# Nanobody interface with a DUF4258 protein

This site on the DUF4258 domain-containing protein from Parvibaculum sp. poses a problem of mixed chemistry. A binder has to cover leucine and phenylalanine side chains on the target's strands while accommodating the histidines, acids and basic loop residues around them. All structures and binding changes here are computed, not measured.

Target sequence: MMGKPLLFTRHARTVMEERSIPEEWVTMTTARPDHLEHDPAQKGAFRAFLRIPAFGNRVLRVVYYEELDTCRVITVFFDRGARRKGLAT

Starting nanobody: QVQLVESGGGSVQAGGSLRLSCAASGVTSNLNAMGWFRQAPGKQREFVAAIMWKDGNTYYADSVKGRFTITRDNAKNTMYLQMDSLKPEDTAVYYCNAIQRIAPGRYENYWGQGTQVTVSS

Folding the sequences together gives this model.
């Protein structure tokens, strides 16, 4: 299954630059997540989680809205709680 | 592969009611959640309601709370949306969404093709 093209909000681009998160990792996370759920805080958004072996198996969380032709990425970060809970295993 | 088929759309006058259904076929593992989204012309797709499959907890967009009710039939892998007190701004294509865990550590997100709801003033 191939993922939809991503659009990034200004906030998402800023945090990706600040945290040195490659677009490739975000694309992988939305296309083939280890865990996916509706976001309880951002209603209508999805939380996708992926363990990143290239970065010490840290778990990347991507929060996004899925539109017809694209996914709009709202924010991304490494989620220590998700790693400890094994959500992306 | 999971396929989602929406039904129950149509045209009604403001204040009327419609009931949408979404049947999930091809489910090979446990569903995690199902939901309804909608998209009006020229707008982004927006959340309407969701239901967690295991515990039945429901969530609603503020714009529909108190007017719409989401329910499920676990045995049939089918969810429903009862839409009451419909308003012209509820006019949209309504999409069924489902999240399935197909294997440990692998989740997939599925969308239906949509059903039109039109509310006339």
């Amino acid at each position: 299954m191939m993922g939809k093209p991503l659009l990034f909000t200004r906030h998402a681009r800023t945090v990706m630059e600040e945290r040195s998160i490659p677009e490739e990792w975000v694309t992988m996370t939305t296309a083939r997540p280890d865990h996916l759920e509706h976001d309880p805080a951002q209603k209508g958004a999805f939380r996708a989680f992926l363990r990143i072996p290239a970065f010490g198996n840290r778990v990347l969380r991507v929060v996004y809205y899925e539109e017809l032709d694209t996914c709009r990425v709202i924010t991304v970060f490494f989620d220590r709680g998700a790693r400890r809970k094994g959500l992306a295993t | 592969q999971v396929q989602l088929v929406e039904s129950g759309g149509g045209s009604v006058q403001a204040g009327g009611s419609l009931r949408l259904s979404c049947a999930a076929s091809g489910v090979t593992s446990n569903l995690n959640a199902m939901g309804w989204f909608r998209q009006a012309p020229g707008k982004q797709r927006e959340f309407v309601a969701a239901i967690m499959w295991k515990d039945g907890n429901t969530y609603y967009a503020d714009s529909v709370k108190g007017r719409f009710t989401i329910t499920r039939d676990n045995a049939k892998n089918t969810m429903y949306l009862q839409m009451d007190s419909l308003k012209p701004e509820d006019t949209a294509v309504y999409y069924c969404n489902a999240i399935q865990r197909i294997a440990p550590g692998r989740y997939e997100n599925y969308w239906g093709q949509g059903t039109q709801v039109t509310v006339s003033s």

Numbering runs sequentially along each chain, not by an antibody scheme, and all mutations are in the binder. At the start, its CDR3 loop lies along target residues Pro33 to His38, and its framework residues Phe37 and Trp111 rest against target Phe46. Each mutant is built on the current lead and compared with it.

1. Introducing Ile99→Leu is predicted to lower binding. In CDR3, Ile99 sits against target Leu36, Glu37, His38 and Phe46, whereas the mutant cannot be placed reliably on the target. Leucine is similarly hydrophobic, so the position of the branch probably matters.

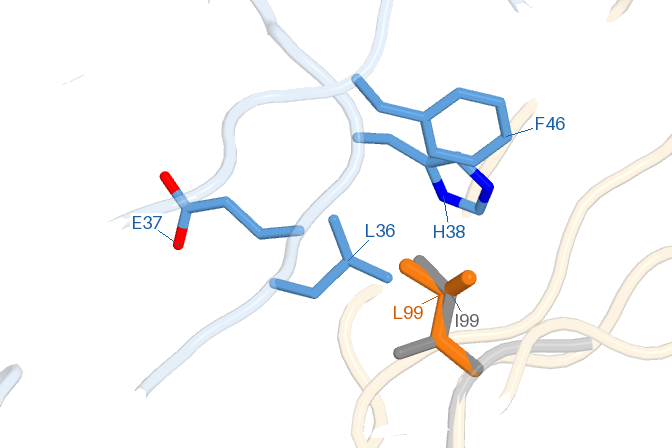
Ile99→Leu, with the old side chain in gray, the new one in orange, and target Leu36, Glu37, His38 and Phe46 in blue. In every panel, a dashed line is a polar contact in that particular model; the discussion ignores those that don't recur across predictions.

2. Owing to Ala33→Ser and Tyr107→Phe, the modelled complex weakens, and its arrangement becomes uncertain. Binder Ala33 in CDR1 only grazes target His38. Tyr107 in CDR3 pairs its backbone with that of target Pro33, lies along Asp34, His35 and Leu36, and hydrogen bonds to His35. Either the lost hydroxyl at 107 or the added one at 33 could be responsible.

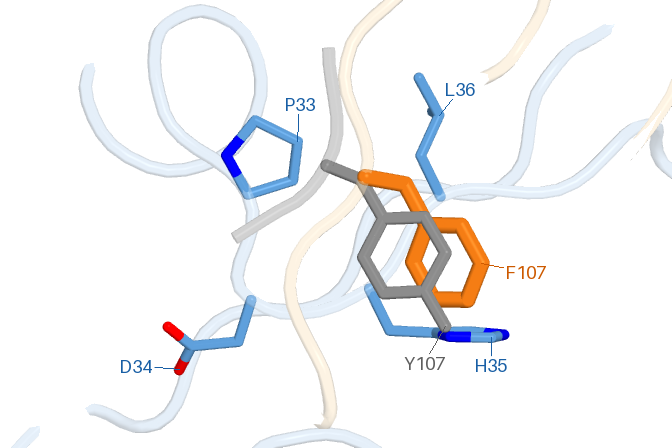
Tyr107→Phe, overlaid on the earlier pose, beside target Pro33 to Leu36.

3. Gly105→Ala is computed to be strongly favorable. Gly105 in CDR3 merely brushes target Pro33, Asp34 and Thr89, while alanine settles against Asp34. The methyl group may both add contact and restrain the loop. This mutant becomes the current lead.

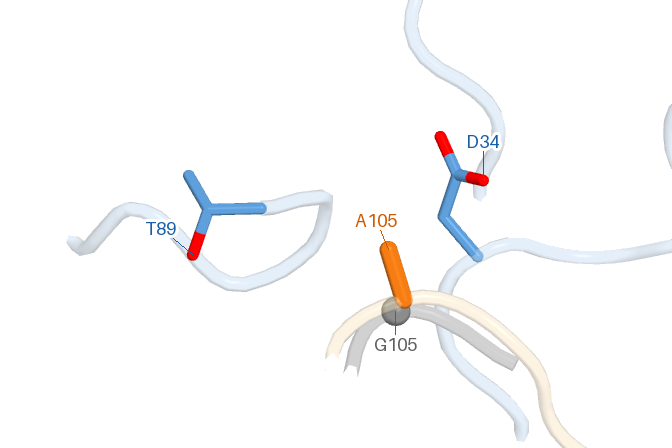
Gly105→Ala beside target Asp34 and Thr89.

4. If Ile99→Leu, Ala105→Gly and Asn109→Ser are introduced, the prediction is severe impairment, with no dependable binding geometry. The first two repeat an unfavorable change and undo a favorable one. Asn109 in CDR3 touches target Leu36 and Phe46 and hydrogen bonds to Glu66. Serine may be too short for this, though its share of the loss is unknown.

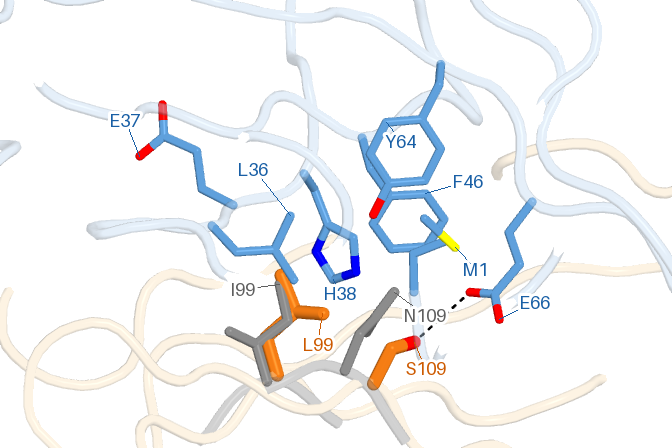
Ile99→Leu and Asn109→Ser near target Leu36, His38, Phe46 and Glu66.

5. Introducing Lys54→Ser, Ala105→Gly and Asn109→Asp is expected to lower binding sharply. Position 54 in CDR2 has no lasting contact with either side chain, and glycine gives up the packing against target Asp34. Asp109 still touches target Leu36 and Phe46, but trades the hydrogen bond to Glu66 for likely repulsion between acids. The binder shifts, and its framework Asp62 loses a salt bridge to target Lys43.

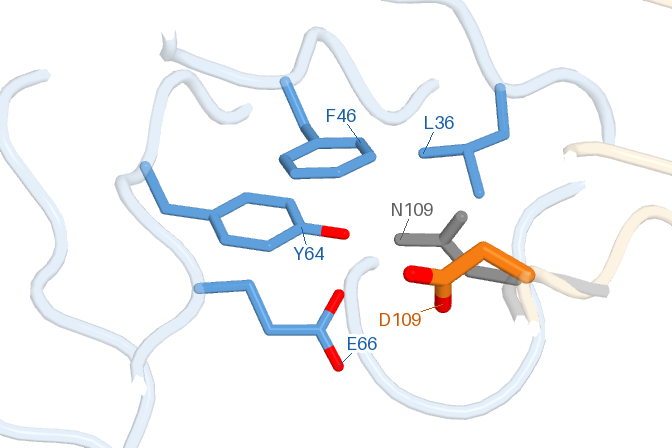
Asn109→Asp among target Leu36, Phe46, Tyr64 and Glu66.

6. With Asn57→Ser, the predicted complex stays about as strong as before. Neither side chain at this CDR2 position engages the target consistently, which fits the neutral result. The current lead is kept.

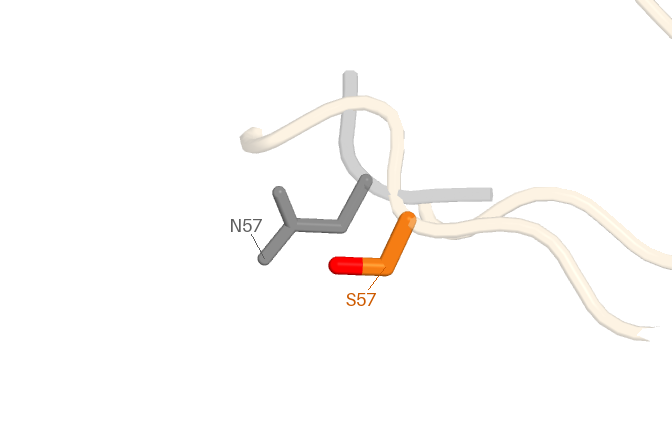
Asn57→Ser, with no target residue near enough to show.

7. Arg106→Val with Tyr107→Gln is computed to be strongly unfavorable, leaving no well-defined complex. Arg106 in CDR3 lies against target Arg32, so valine would remove a like-charge pairing. Any relief may be outweighed by losing the aromatic ring along target Asp34, His35 and Leu36, but the two effects are not separated.

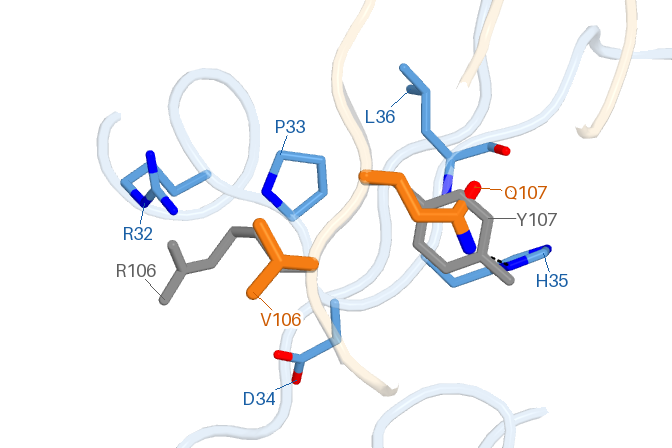
Arg106→Val and Tyr107→Gln along target Arg32 to Leu36.

8. If Met52→Asn, Asn57→Ser and Tyr107→Phe are introduced, the predicted verdict is improvement. Phe107 keeps the backbone bond to target Pro33 and the packing along Asp34 to Leu36, so the lost hydrogen bond to His35 appears dispensable here. Neither CDR2 position makes a lasting contact before or after, and the contacts do not explain the gain. All three mutations enter the current lead.

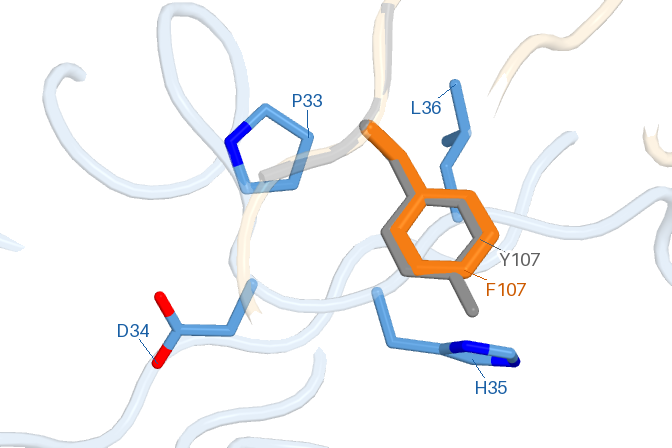
Tyr107→Phe against target Pro33, Asp34, His35 and Leu36.

9. Introducing Asn97→Arg is predicted to lower binding greatly. Asn97 in CDR3 hydrogen bonds to target His38 and rests on Phe46. The mutant has no reliable placement, probably because the long, charged arginine does not fit this space.

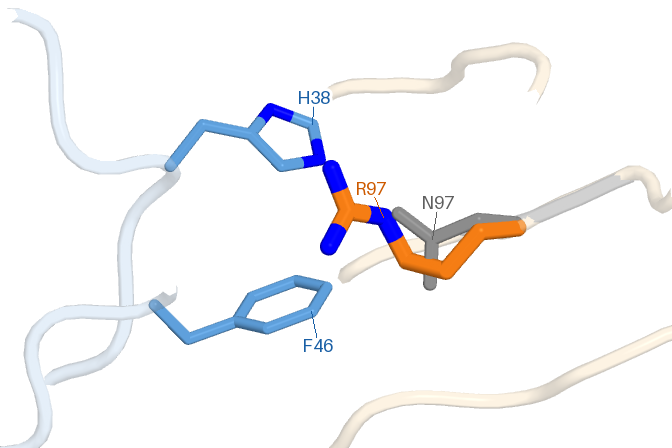
Asn97→Arg, overlaid on the earlier pose, beside target His38 and Phe46.

10. Owing to Asn52→Met and Ala105→Gly, the modelled complex weakens markedly and loses its defined arrangement. Binder Asn52 has no regular partner, whereas Ala105 now touches target Asp34 and Thr89. Removing the methyl is the likelier cause given mutant 3, although position 52 may contribute.

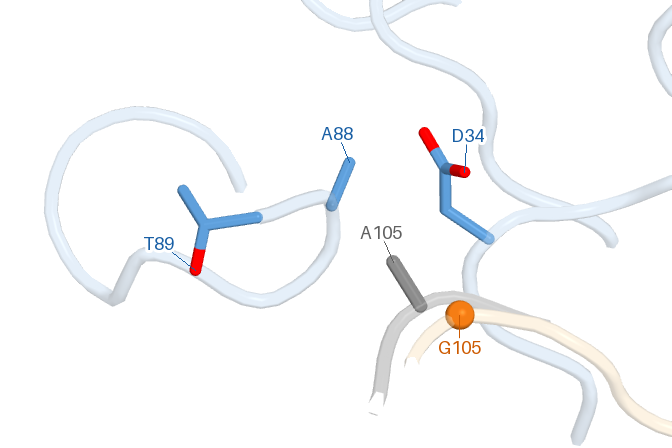
Ala105→Gly near target Asp34, Ala88 and Thr89.

11. Ala105→Phe with Tyr110→His is computed to be favorable. The phenyl ring retains contact with target Asp34 and Thr89 and extends to Leu87 and Ala88 at the end of the chain. Position 110 in CDR3 has no persistent contact either way. The broader packing plausibly explains the gain, though neither mutation is tested alone. Both join the current lead.

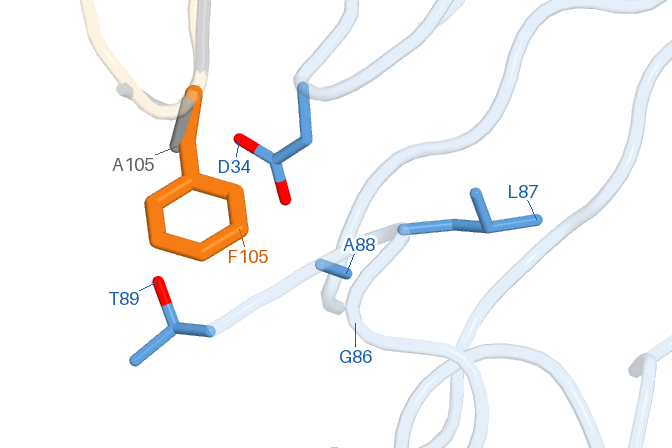
Ala105→Phe beside target Asp34 and Gly86 to Thr89.

12. If Phe105→Gly is introduced, the expected result is impairment. Packing against target Asp34, Leu87, Ala88 and Thr89 gives way to glancing contact with Pro33 and Asp34. This single mutation supports the value of a side chain here.

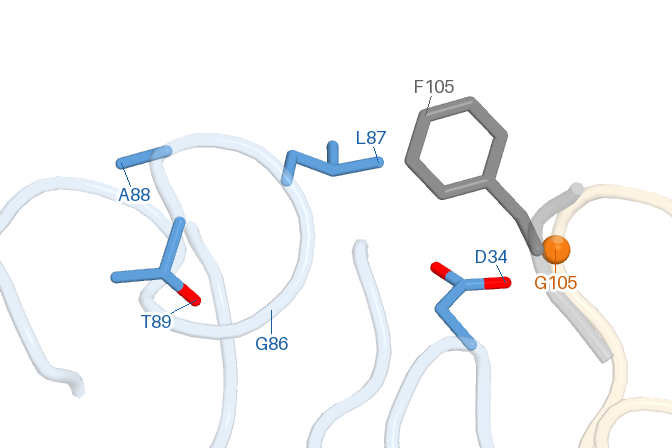
Phe105→Gly beside target Asp34 and Gly86 to Thr89.

13. Introducing Ile99→Asn, Phe105→Leu and Arg106→Val is predicted to lower binding steeply, and no trustworthy pose emerges. Asparagine would put a polar amide against target Leu36 and Phe46, leucine would offer the target's tail less surface, and valine would remove the charge near target Arg32. The first two are plausible costs, but none is isolated.

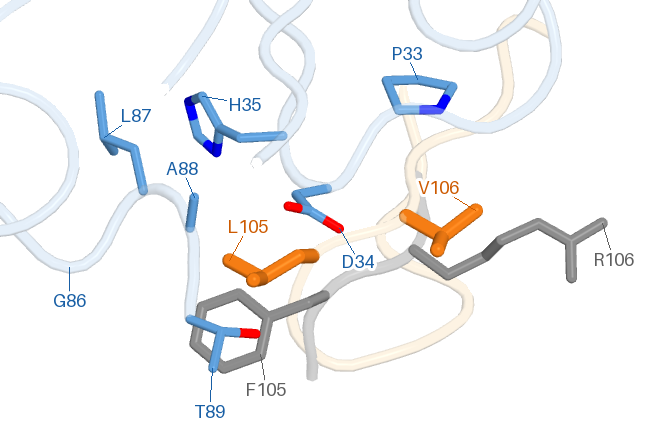
Phe105→Leu and Arg106→Val, overlaid on the earlier pose, near target Pro33 to His35 and Gly86 to Thr89.

14. Owing to Phe105→Thr, Arg106→Glu and Phe107→Leu, the computed complex weakens greatly, with its geometry unresolved. Glutamate could in principle attract target Arg32. However, the loop also loses the rings covering target Asp34 to Leu36 and Leu87 to Thr89, which may cost more than any charge pairing returns.

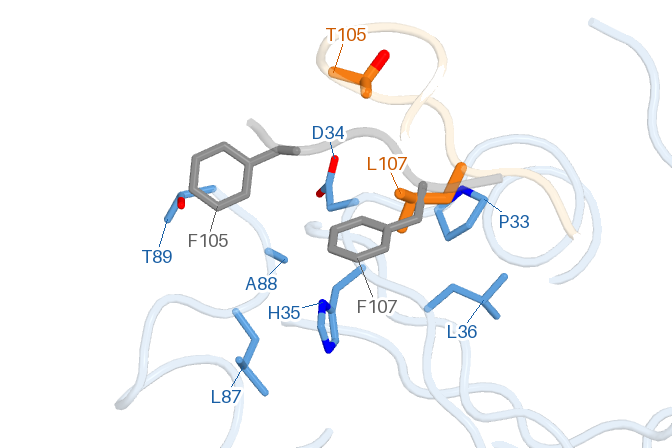
Phe105→Thr and Phe107→Leu near target Pro33 to Leu36 and Leu87 to Thr89.

15. The combination of Asn32→Leu, Asn97→Asp and Phe105→His is modelled as strongly unfavorable. Binder position 32 in CDR1 loses its faint contact with target His35 and Leu36. Asp97 keeps the hydrogen bond to target His38 but leaves Phe46. His105 touches target Thr89 and bonds to its backbone, but gives up Asp34, Leu87 and Ala88. Elsewhere, binder Arg45, Asp62 and Asn109 part from target Lys4, Lys43 and Leu36, respectively, suggesting a general loosening.

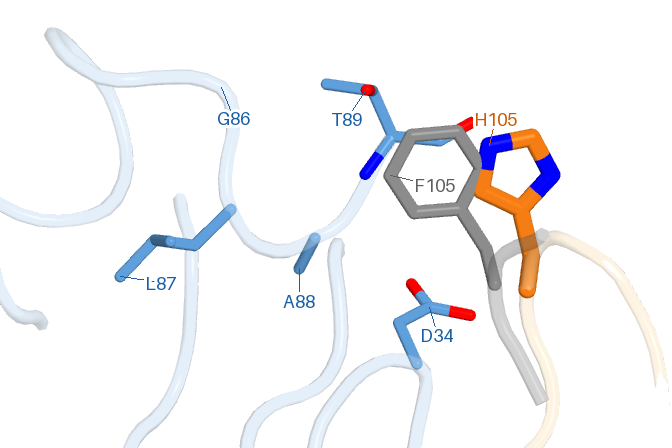
Phe105→His beside target Asp34 and Gly86 to Thr89.

16. If Asn97→Arg and Arg106→Lys are introduced, the prediction is severe impairment, without a credible placement. Lysine preserves the positive charge near target Arg32. Arginine at 97, replacing the amide that meets target His38 and Phe46, is the likelier cause because it is damaging alone in mutant 9.

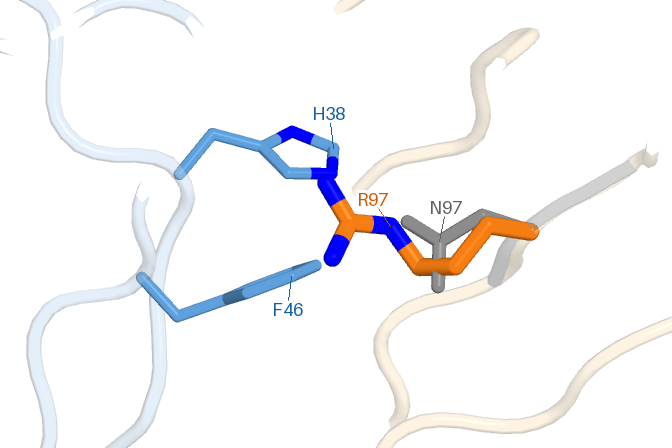
Asn97→Arg, overlaid on the earlier pose, near target His38 and Phe46.

The best design overall is mutant 11, which is predicted to bind far better than the start, through a confidently modelled interface. It carries Met52→Asn, Asn57→Ser, Gly105→Phe, Tyr107→Phe and Tyr110→His.

Final sequence: QVQLVESGGGSVQAGGSLRLSCAASGVTSNLNAMGWFRQAPGKQREFVAAINWKDGSTYYADSVKGRFTITRDNAKNTMYLQMDSLKPEDTAVYYCNAIQRIAPFRFENHWGQGTQVTVSS

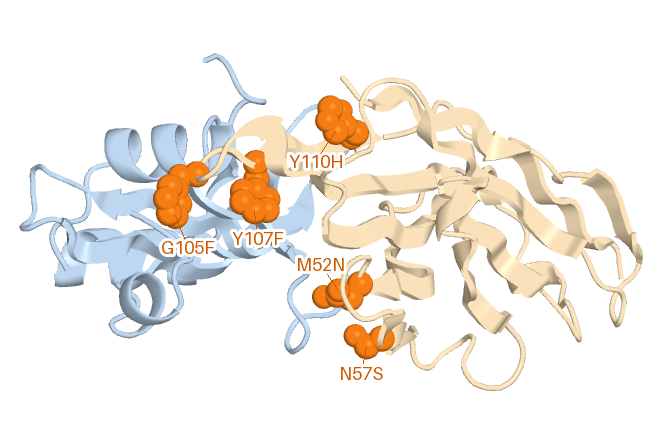
The whole final complex, with the target in pale blue, the binder in pale orange and the side chains that differ from the start as orange spheres.

The predictions favor an interface carried by CDR3 and braced by the framework. Binder Phe37 and Trp111 cover target Phe46, binder Phe47 and Asp62 meet target Lys43, and Tyr59 in CDR2 hydrogen bonds to target His38. At the center, the preferred binder residues are a β-branched hydrophobic Ile99 over target Leu36 and Phe46, and small neutral amides at 97 and 109 for target His38 and Glu66. Aromatic rings are favored at 107, along target Asp34 to Leu36, and at 105, reaching the target's tail.

The clearest things to avoid in the binder are glycine at 105, arginine at 97 and leucine at 99. Acids at 97 or 109 and nonaromatic residues at 107 also fare poorly, though only tested alongside other mutations. Binder Arg106 remains near a like charge, and because it is never changed alone, the predictions leave its best replacement, if any, open.